User: What is the target, and where does the antibody sit on it?

Model: It is a PqqD family protein from an unclassified Rathayibacter, possibly just one domain. The modelled site spans several helices, their adjoining loops and a short acidic stretch of strand.

User: Here are the sequences, numbered sequentially along each chain.

Target: MTTVDPGALDHAVWARSDQLAFVEDDTEAVLLDLLSPFPVPLVLKGTAHAIWRRLEHPSTTVEILAGLADEYGVPREVLEEDVLSFLLQLSTADVVHRLPSR

Starting Fv: VH: QVQLQQPGAELVKPGASVKLSCKASGYDYFLDLMNWVKQRPGQGLEWIGNVLMGYGYPNYNEKFKNKATLTVDTSSSTAYMQLSSLTSDDSAFYYCVRSTHMGRFYWGQGTLVTVSA VL: EIVMTQAAPSVPVTPGESVSISCRSSKSVLDIDGNNVLNWFLQRPGQSPQLLIYRASNRASGVPDRFSGSGSETAFTLRTSRVEAEDVGVYYCMQNLQGRWTFGSGTKLELK

Predicted structure:
């Protein structure tokens, strides 16, 4: 097995897309891409919604996990696989972006 | 839209166990905590513990660690609390309380447990 | 464990008075985000507790504006102005730092 940087995603910085409007309640956020010529609402529920809320400011994967783990009183490894999976899904959907390294 | 369903009452004998249910209705509760709270008649509120619904990860008040067992069936969105080795001190009203990632609290109607010979 | 202390077990009031209820914690209730995770509940006779204030100072939806919360870290106050008959009941403070709860012993608001 060869890996270049086994901790690289821990320090990846995530930020919300600037081009979205949203509303939210206790269960979900509904996002709309303001630049789309045919906007379709995207609904964030569960873990995706919780991660969205932690991105009010740009945050690293480690910071997101620490905040969620602190909020729910669980070790970060309980959440780690799902949180990273959802961040990647949100990035593919252009809801969040991974910022370039400095 | 979130509703919590608890049975109204349970009558049990000393030394037995009882398993209380709390069914959440609506959507996916992965990052919601389901809390359990005890209230003896005319007395205050005591937190027993909680479970992280999507993961089944429990946290316990140390006072209740040998009395209560908290579990979840994620496929049915149902939380369970088993109370073991029941005594009259366990006669109380037991609430389930959903706490959300938005900082809100939703209380069930409670189950009255009566332990009598 | 964070111990929540409500020094007054009851507070007698006349309708229309303002009243303050105090709560102290044995440790700071600031979370990792700098929020005071301190809540106030009212339990009316025969009912489940109702959330009044969350995060020390935020009024829950549907709660009259005569209720307000203040304080930080270890010392908190719930105020209600112009007390009404519907305000009778037991008031509990509760901290939920790191998802672990502790309740105060309650303060009963009673009409004189």
């Amino acid at each position: 097995m060869t890996t270049v940087d086994p901790g690289a995603l821990d320090h990846a910085v995530w930020a919300r897309s600037d081009q979205l409007a949203f509303v939210e309640d206790d269960t979900e956020a509904v996002l709309l891409d303001l630049l789309s010529p045919f906007p379709v609402p995207l609904v964030l529920k569960g873990t995706a919604h919780a991660i969205w809320r932690r991105l009010e400011h740009p945050s690293t994967t480690v910071e997101i996990l620490a905040g969620l783990a602190d909020e729910y009183g669980v070790p970060r490894e309980v959440l780690e696989e799902d949180v990273l999976s959802f961040l990647l899904q949100l990035s593919t959907a252009d809801v969040v972006h991974r910022l370039p390294s400095r | 839209q979130v509703q919590l369903q608890q049975p109204g009452a349970e009558l049990v004998k000393p030394g037995a166990s009882v398993k209380l249910s709390c069914k959440a209705s609506g959507y996916d509760y992965f990052l919601d905590l389901m809390n359990w709270v005890k209230q003896r008649p005319g007395q205050g509120l005591e937190w027993i513990g909680n479970v992280l619904m999507g993961y089944g990860y429990p946290n316990y008040n140390e006072k209740f660690k040998n009395k209560a067992t908290l579990t979840v069936d994620t496929s049915s969105s149902t939380a369970y609390m088993q109370l073991s080795s029941l005594t009259s001190d366990d006669s109380a009203f037991y609430y389930c309380v959903r706490s959300t990632h938005m900082g809100r609290f939703y209380w069930g109607q409670g189950t009255l447990v009566t332990v009598s010979a | 464990e964070i111990v929540m202390t409500q020094a007054a077990p009851s507070v007698p009031v006349t309708p229309g008075e303002s009243v303050s209820i105090s709560c102290r914690s044995s440790k700071s209730v600031l979370d990792i985000d700098g929020n005071n995770v301190l809540n106030w509940f009212l339990q009316r006779p025969g009912q489940s507790p109702q959330l009044l204030i969350y995060r020390a100072s935020n009024r829950a939806s549907g709660v009259p504006d005569r209720f307000s919360g203040s304080g930080s870290e270890t010392a908190f106050t719930l105020r209600t102005s112009r007390v009404e008959a519907e305000d009778v009941g037991v008031y509990y403070c509760m901290q939920n730092l790191q998802g672990r709860w502790t309740f105060g012993s309650g303060t009963k608001l009673e009409l004189k």

How should I read the results?

Model: Every gain, loss or tie is a computed estimate rather than a measurement, as is every structure. Each mutant is compared with the template, the best design so far.

User: What does VH L31K/VL D33G do?

Model: VH Leu31, in CDR-H1, packs against target Thr47 and Tyr72, while VL Asp33, in CDR-L1, forms a salt bridge with target Arg54. The mutant is expected to be a weaker binder. Lys31 keeps the packing and gains a salt bridge to target Asp82, but Gly33 makes no steady contact. Losing the Arg54 pairing may outweigh the new one, though neither mutation is tested alone.

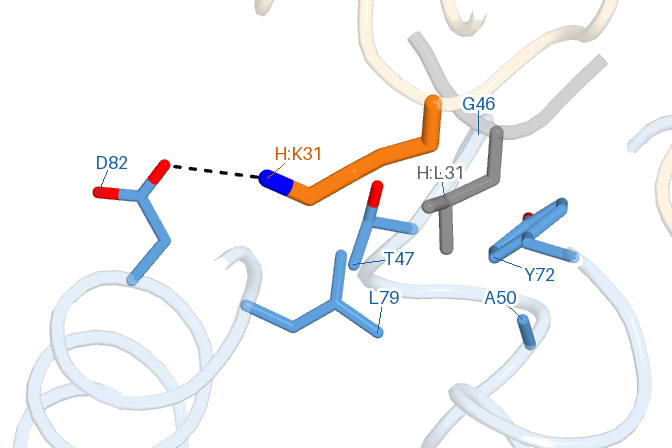
VH L31K near target Thr47, Tyr72 and Asp82, with the old side chain gray, the new one orange and target residues blue. The close-ups each come from a single predicted structure, whose polar contacts are dashed; the text goes by what most predictions agree on, which may be fewer bonds.

User: And VH M102R/VL G99A?

Model: VH Met102, in CDR-H3, rests on target Asp26, His49 and Arg53; VL Gly99, in CDR-L3, only grazes target Asp70 and Glu71. The calculation favors this pair, which becomes the template. Arg102 makes a backbone hydrogen bond to Glu71, and Ala99's methyl group meets target Tyr72. These additions may offset placing Arg102 near the like-charged Arg53, but the credit cannot be divided.

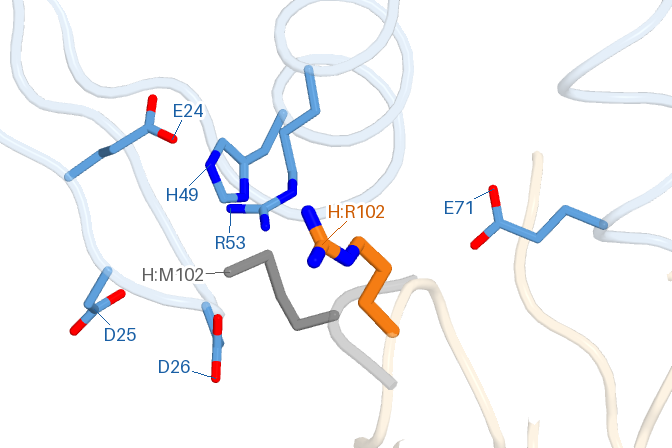
VH M102R with target Asp26, His49, Arg53 and Glu71.

User: How about VH L33K/R102S?

Model: VH Leu33, in CDR-H1, packs on target Tyr72, and VH Arg102 touches target Arg53 and Glu71. This mutant is strongly disfavored by the calculation. No reliable pose emerges, so contacts cannot explain it. Burying a lysine against Tyr72 or shortening Arg102 could each be costly.

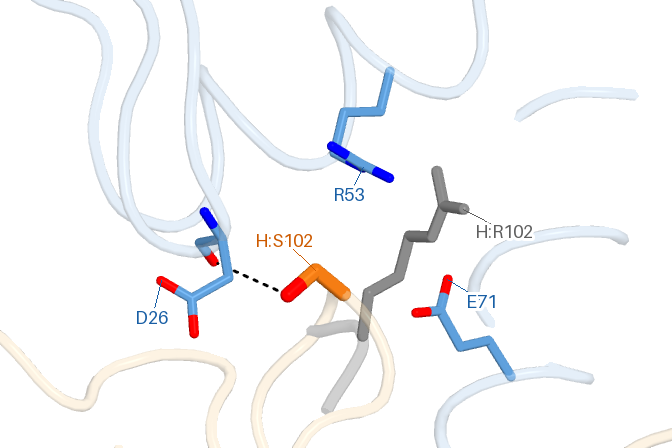
VH R102S with target Asp26, Arg53 and Glu71.

User: What happens with VH L31V alone?

Model: In this template, VH Leu31 touches target Thr47, Tyr72 and Leu79. Predicted binding is about the same, and the template stays. Valine keeps Tyr72 and picks up target Gly46, while VH Tyr55 gains a hydrogen bond to Thr47. Neighbors seem to compensate for the shorter side chain.

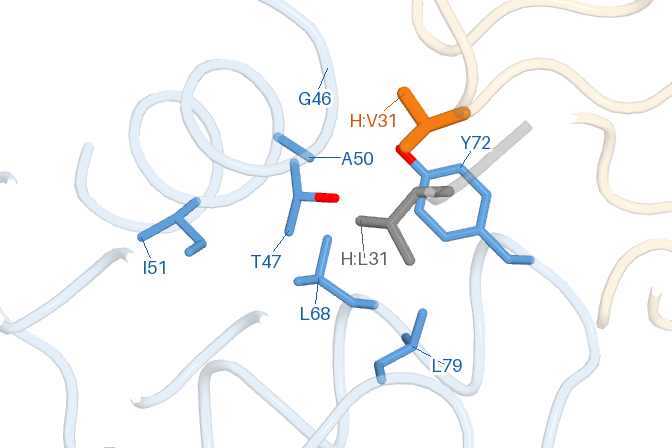
VH L31V among target Gly46, Thr47, Tyr72 and Leu79.

User: What about VH Y55F/VL Y54D?

Model: VH Tyr55, in CDR-H2, lies against target Val78, Leu79 and Asp82, hydrogen bonding to the last. VL Tyr54, a framework residue, packs on and hydrogen bonds to target Asp26. A weaker binder is expected. Phe55 preserves the packing without the hydrogen bond, and Asp54 has no lasting contact. Each mutation removes a hydroxyl that served a target carboxylate, so either may be responsible.

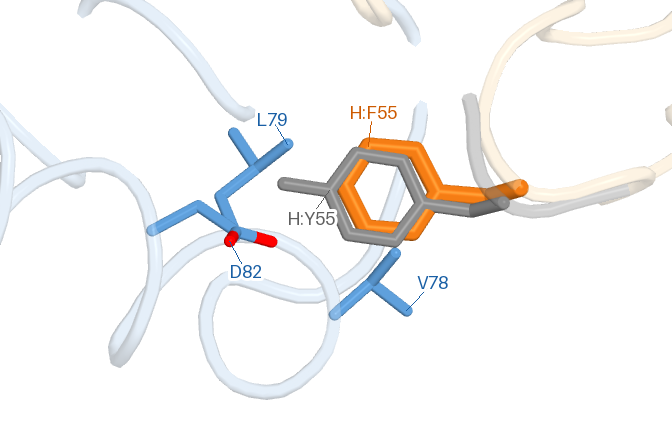
VH Y55F beside target Val78, Leu79 and Asp82.

User: How does VH N59S fare?

Model: VH Asn59, in CDR-H2, hydrogen bonds to the backbone of target Gly73. The calculation disfavors the mutant. Serine hardly reaches Gly73, so it is probably too short to keep that bond, despite being polar.

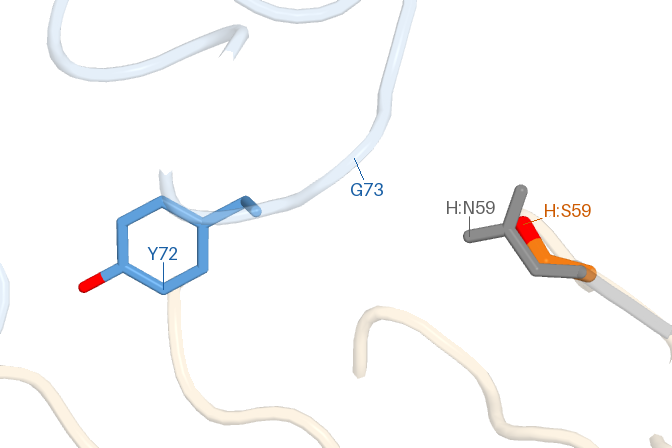
VH N59S next to target Tyr72 and Gly73.

User: And VH L31I/Y55S?

Model: VH Leu31 contacts target Thr47, Tyr72 and Leu79, and VH Tyr55 covers target Val78, Leu79 and Asp82. This combination is expected to bind more weakly. Ile31 trades Leu79 for target Gly46, while Ser55 merely brushes Val78. Since valine is tolerated at 31, losing the ring and its hydrogen bond at 55 is the likelier cause.

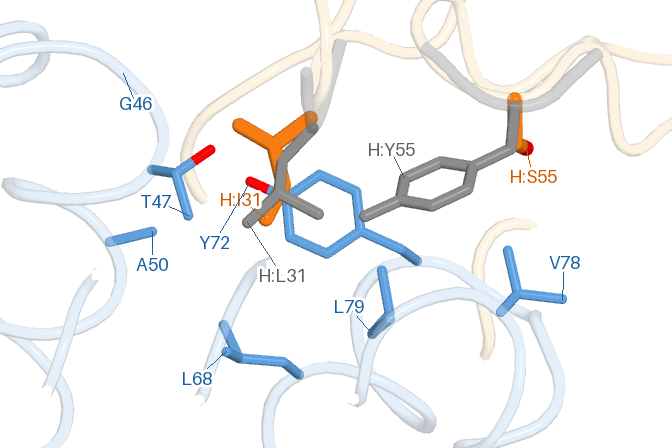
VH L31I/Y55S with target Gly46, Thr47, Tyr72, Val78 and Leu79.

User: What comes of VH N59E/VL A99Y?

Model: VH Asn59 holds the backbone of target Gly73, and VL Ala99 sits on target Tyr72. The mutant is expected to be a much weaker binder. Tyr99 packs on Tyr72 and hydrogen bonds to target Glu71, but Glu59 loses the Gly73 bond, and VH His101 loses a backbone bond to Tyr72. Glutamate lacks asparagine's hydrogen bond donor, and the bulky tyrosine may displace neighboring loops.

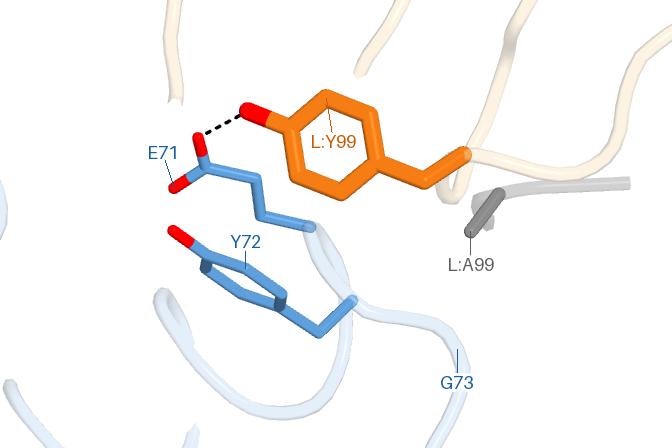
VL A99Y beside target Glu71, Tyr72 and Gly73.

User: What does VH L33H do?

Model: VH Leu33 offers only nonpolar packing against target Tyr72. The mutant is favored by the calculation and becomes the template. Histidine still packs there and adds a hydrogen bond to the Tyr72 backbone, a dual role that probably explains the gain. Nearby, VH Phe30 and Leu31 shift from target Thr47 to Gly46, and VH Tyr55 hydrogen bonds to Thr47.

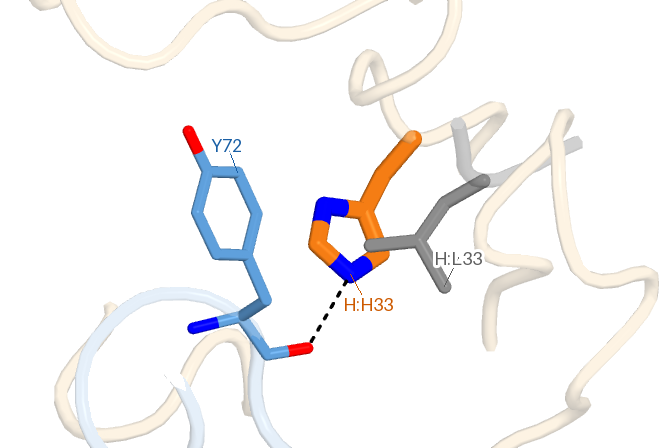
VH L33H against target Tyr72.

User: How about VH L31I/VL I32D?

Model: VH Leu31 now touches target Gly46 and Tyr72. VL Ile32, in CDR-L1, packs on target Ala66 and Asp70, with a backbone hydrogen bond to Asp70. The calculation heavily disfavors this pair. Ile31 keeps leucine's contacts, whereas Asp32 gives up both packing and bond and puts a negative charge beside Asp70. That points to the VL mutation, without isolating it.

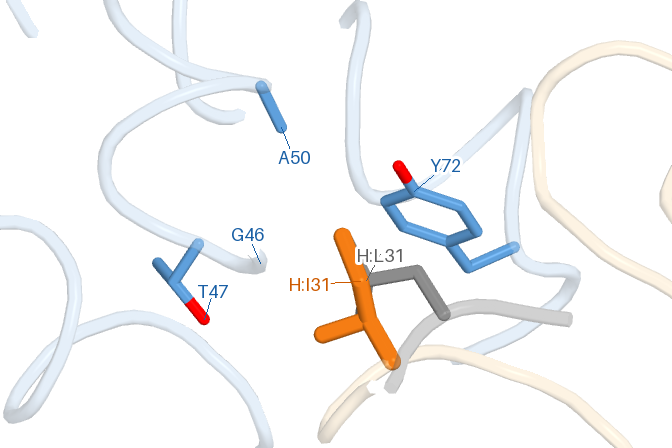
VH L31I near target Gly46, Thr47 and Tyr72.

User: And VH F30W/Y55L?

Model: VH Phe30, in CDR-H1, rests on target Gly46. VH Tyr55 packs along target Val78, Leu79 and Asp82 and hydrogen bonds to Thr47 and Asp82. A far weaker binder is expected. The model finds no dependable placement, so any reason is tentative: leucine cannot make tyrosine's side-chain hydrogen bonds, and tryptophan may be too large.

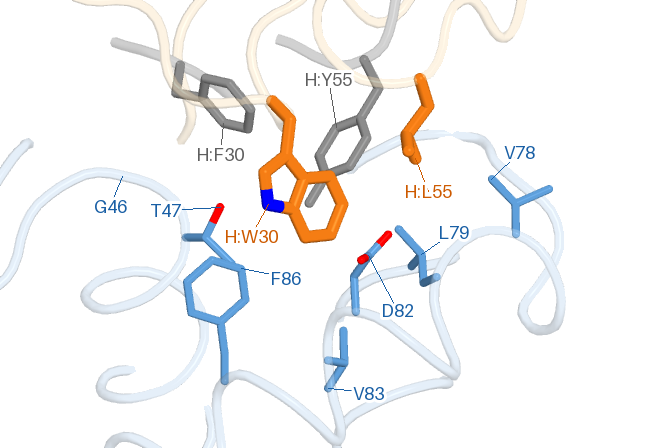
VH F30W/Y55L with target Gly46, Thr47, Val78, Leu79 and Asp82.

User: What about VL I32L?

Model: VL Ile32 lies on target Ala66 and Asp70, bonding to Asp70 through its backbone. The calculation has no real preference, so the template stands. Leucine loses Ala66 but retains both the packing and the bond at Asp70, suggesting that either aliphatic shape serves.

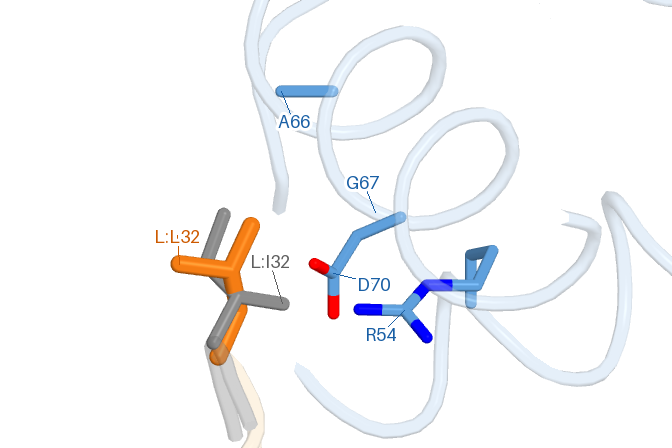
VL I32L near target Ala66, Gly67 and Asp70.

User: How does VH L31P/L52F fare?

Model: VH Leu31 meets target Gly46 and Tyr72, and VH Leu52, in CDR-H2, also packs on Tyr72. The mutant is strongly disfavored by the calculation. Pro31 keeps leucine's contacts and Phe52 adds target Val74 and Leu79, but VH Phe30 leaves Gly46 and VH Tyr55 loses its Thr47 bond. These changes hardly explain so large a drop; proline may strain the loop, or phenylalanine may crowd the site.

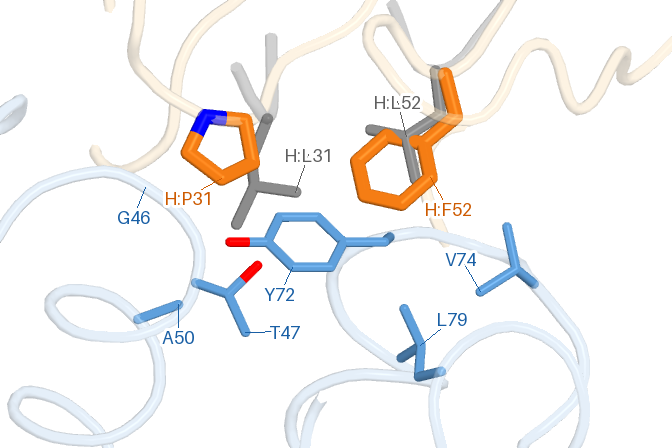
VH L31P/L52F with target Gly46, Tyr72, Val74 and Leu79.

User: What happens with VH L31M/T100N?

Model: VH Leu31 packs on target Gly46 and Tyr72, while VH Thr100, in CDR-H3, has no steady target contact. This mutant is expected to be a stronger binder and takes over as the template. Flexible Met31 keeps those contacts and adds target Thr47, and Asn100 hydrogen bonds to target Asp26. Both plausibly help, but their effects are not separated.

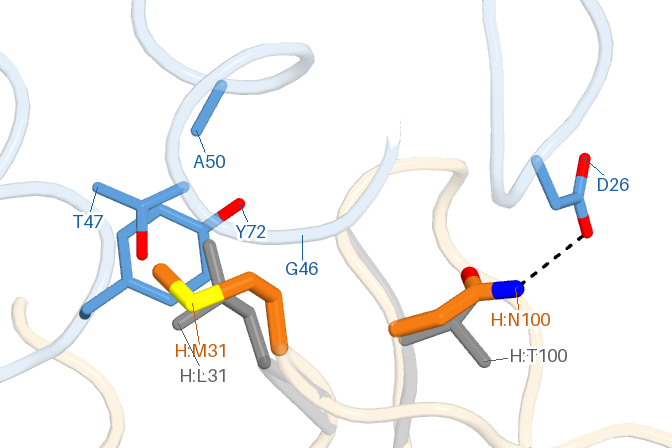
VH L31M/T100N with target Asp26, Gly46, Thr47 and Tyr72.

User: And VH Y57L?

Model: VH Tyr57, in CDR-H2, spreads over target Val74, Pro75 and Val78. With leucine there, the design is expected to be a much weaker binder. Only the Val74 contact survives, and VH Tyr55 loses its packing on target Asp82. A broad ring seems necessary to cover this nonpolar patch.

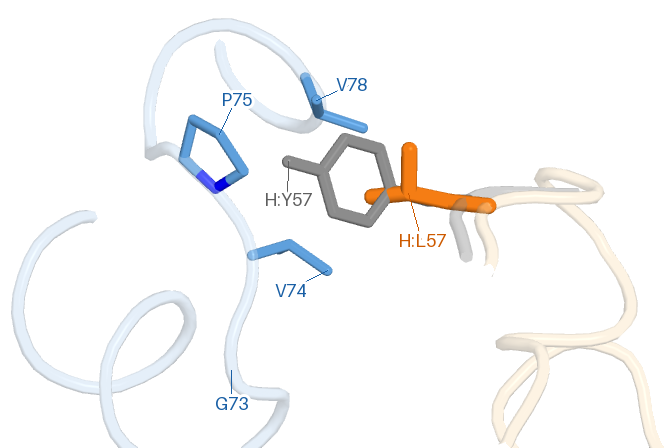
VH Y57L beside target Val74, Pro75 and Val78.

User: Which design is best overall?

Model: The one carrying VH L31M/L33H/T100N/M102R and VL G99A. It is expected to be a much stronger binder than the start, and its interface is predicted with confidence.

Final Fv: VH: QVQLQQPGAELVKPGASVKLSCKASGYDYFMDHMNWVKQRPGQGLEWIGNVLMGYGYPNYNEKFKNKATLTVDTSSSTAYMQLSSLTSDDSAFYYCVRSNHRGRFYWGQGTLVTVSA VL: EIVMTQAAPSVPVTPGESVSISCRSSKSVLDIDGNNVLNWFLQRPGQSPQLLIYRASNRASGVPDRFSGSGSETAFTLRTSRVEAEDVGVYYCMQNLQARWTFGSGTKLELK

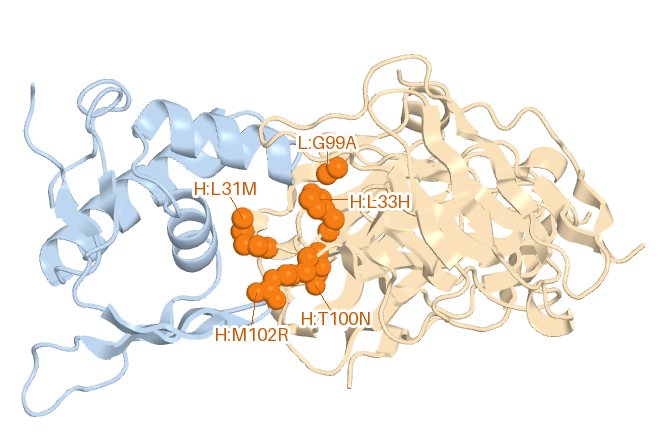
The whole final complex, with the target pale blue, the binder pale orange and side chains that differ from the start as orange spheres.

User: So what does this target want from a binder?

Model: The predictions favor surrounding target Tyr72 with VH Met31, His33 and Leu52, with histidine supplying both packing and a backbone-directed hydrogen bond. They favor an aromatic ring at VH 57 over target Val74, Pro75 and Val78, and asparagine at VH 59 for the target Gly73 backbone. Tyrosine appears to suit VH 55, where it packs and bonds to target Thr47 and Asp82.

Target Asp26 draws hydrogen bond donors and positive charge: in the final model, VH Asn100 bonds to it, and VH Arg102 and Arg104 form salt bridges with it. On VL, the predictions favor isoleucine or leucine at 32 against target Asp70, and probably aspartate at 33 opposite target Arg54.

They argue against shrinking VH Tyr57 or Asn59. Less certainly, because these changes come in pairs, they disfavor replacing VH Tyr55, lysine at VH 33, an acid at VL 32, proline at VH 31, and extra bulk at VH 30, VH 52 or VL 99.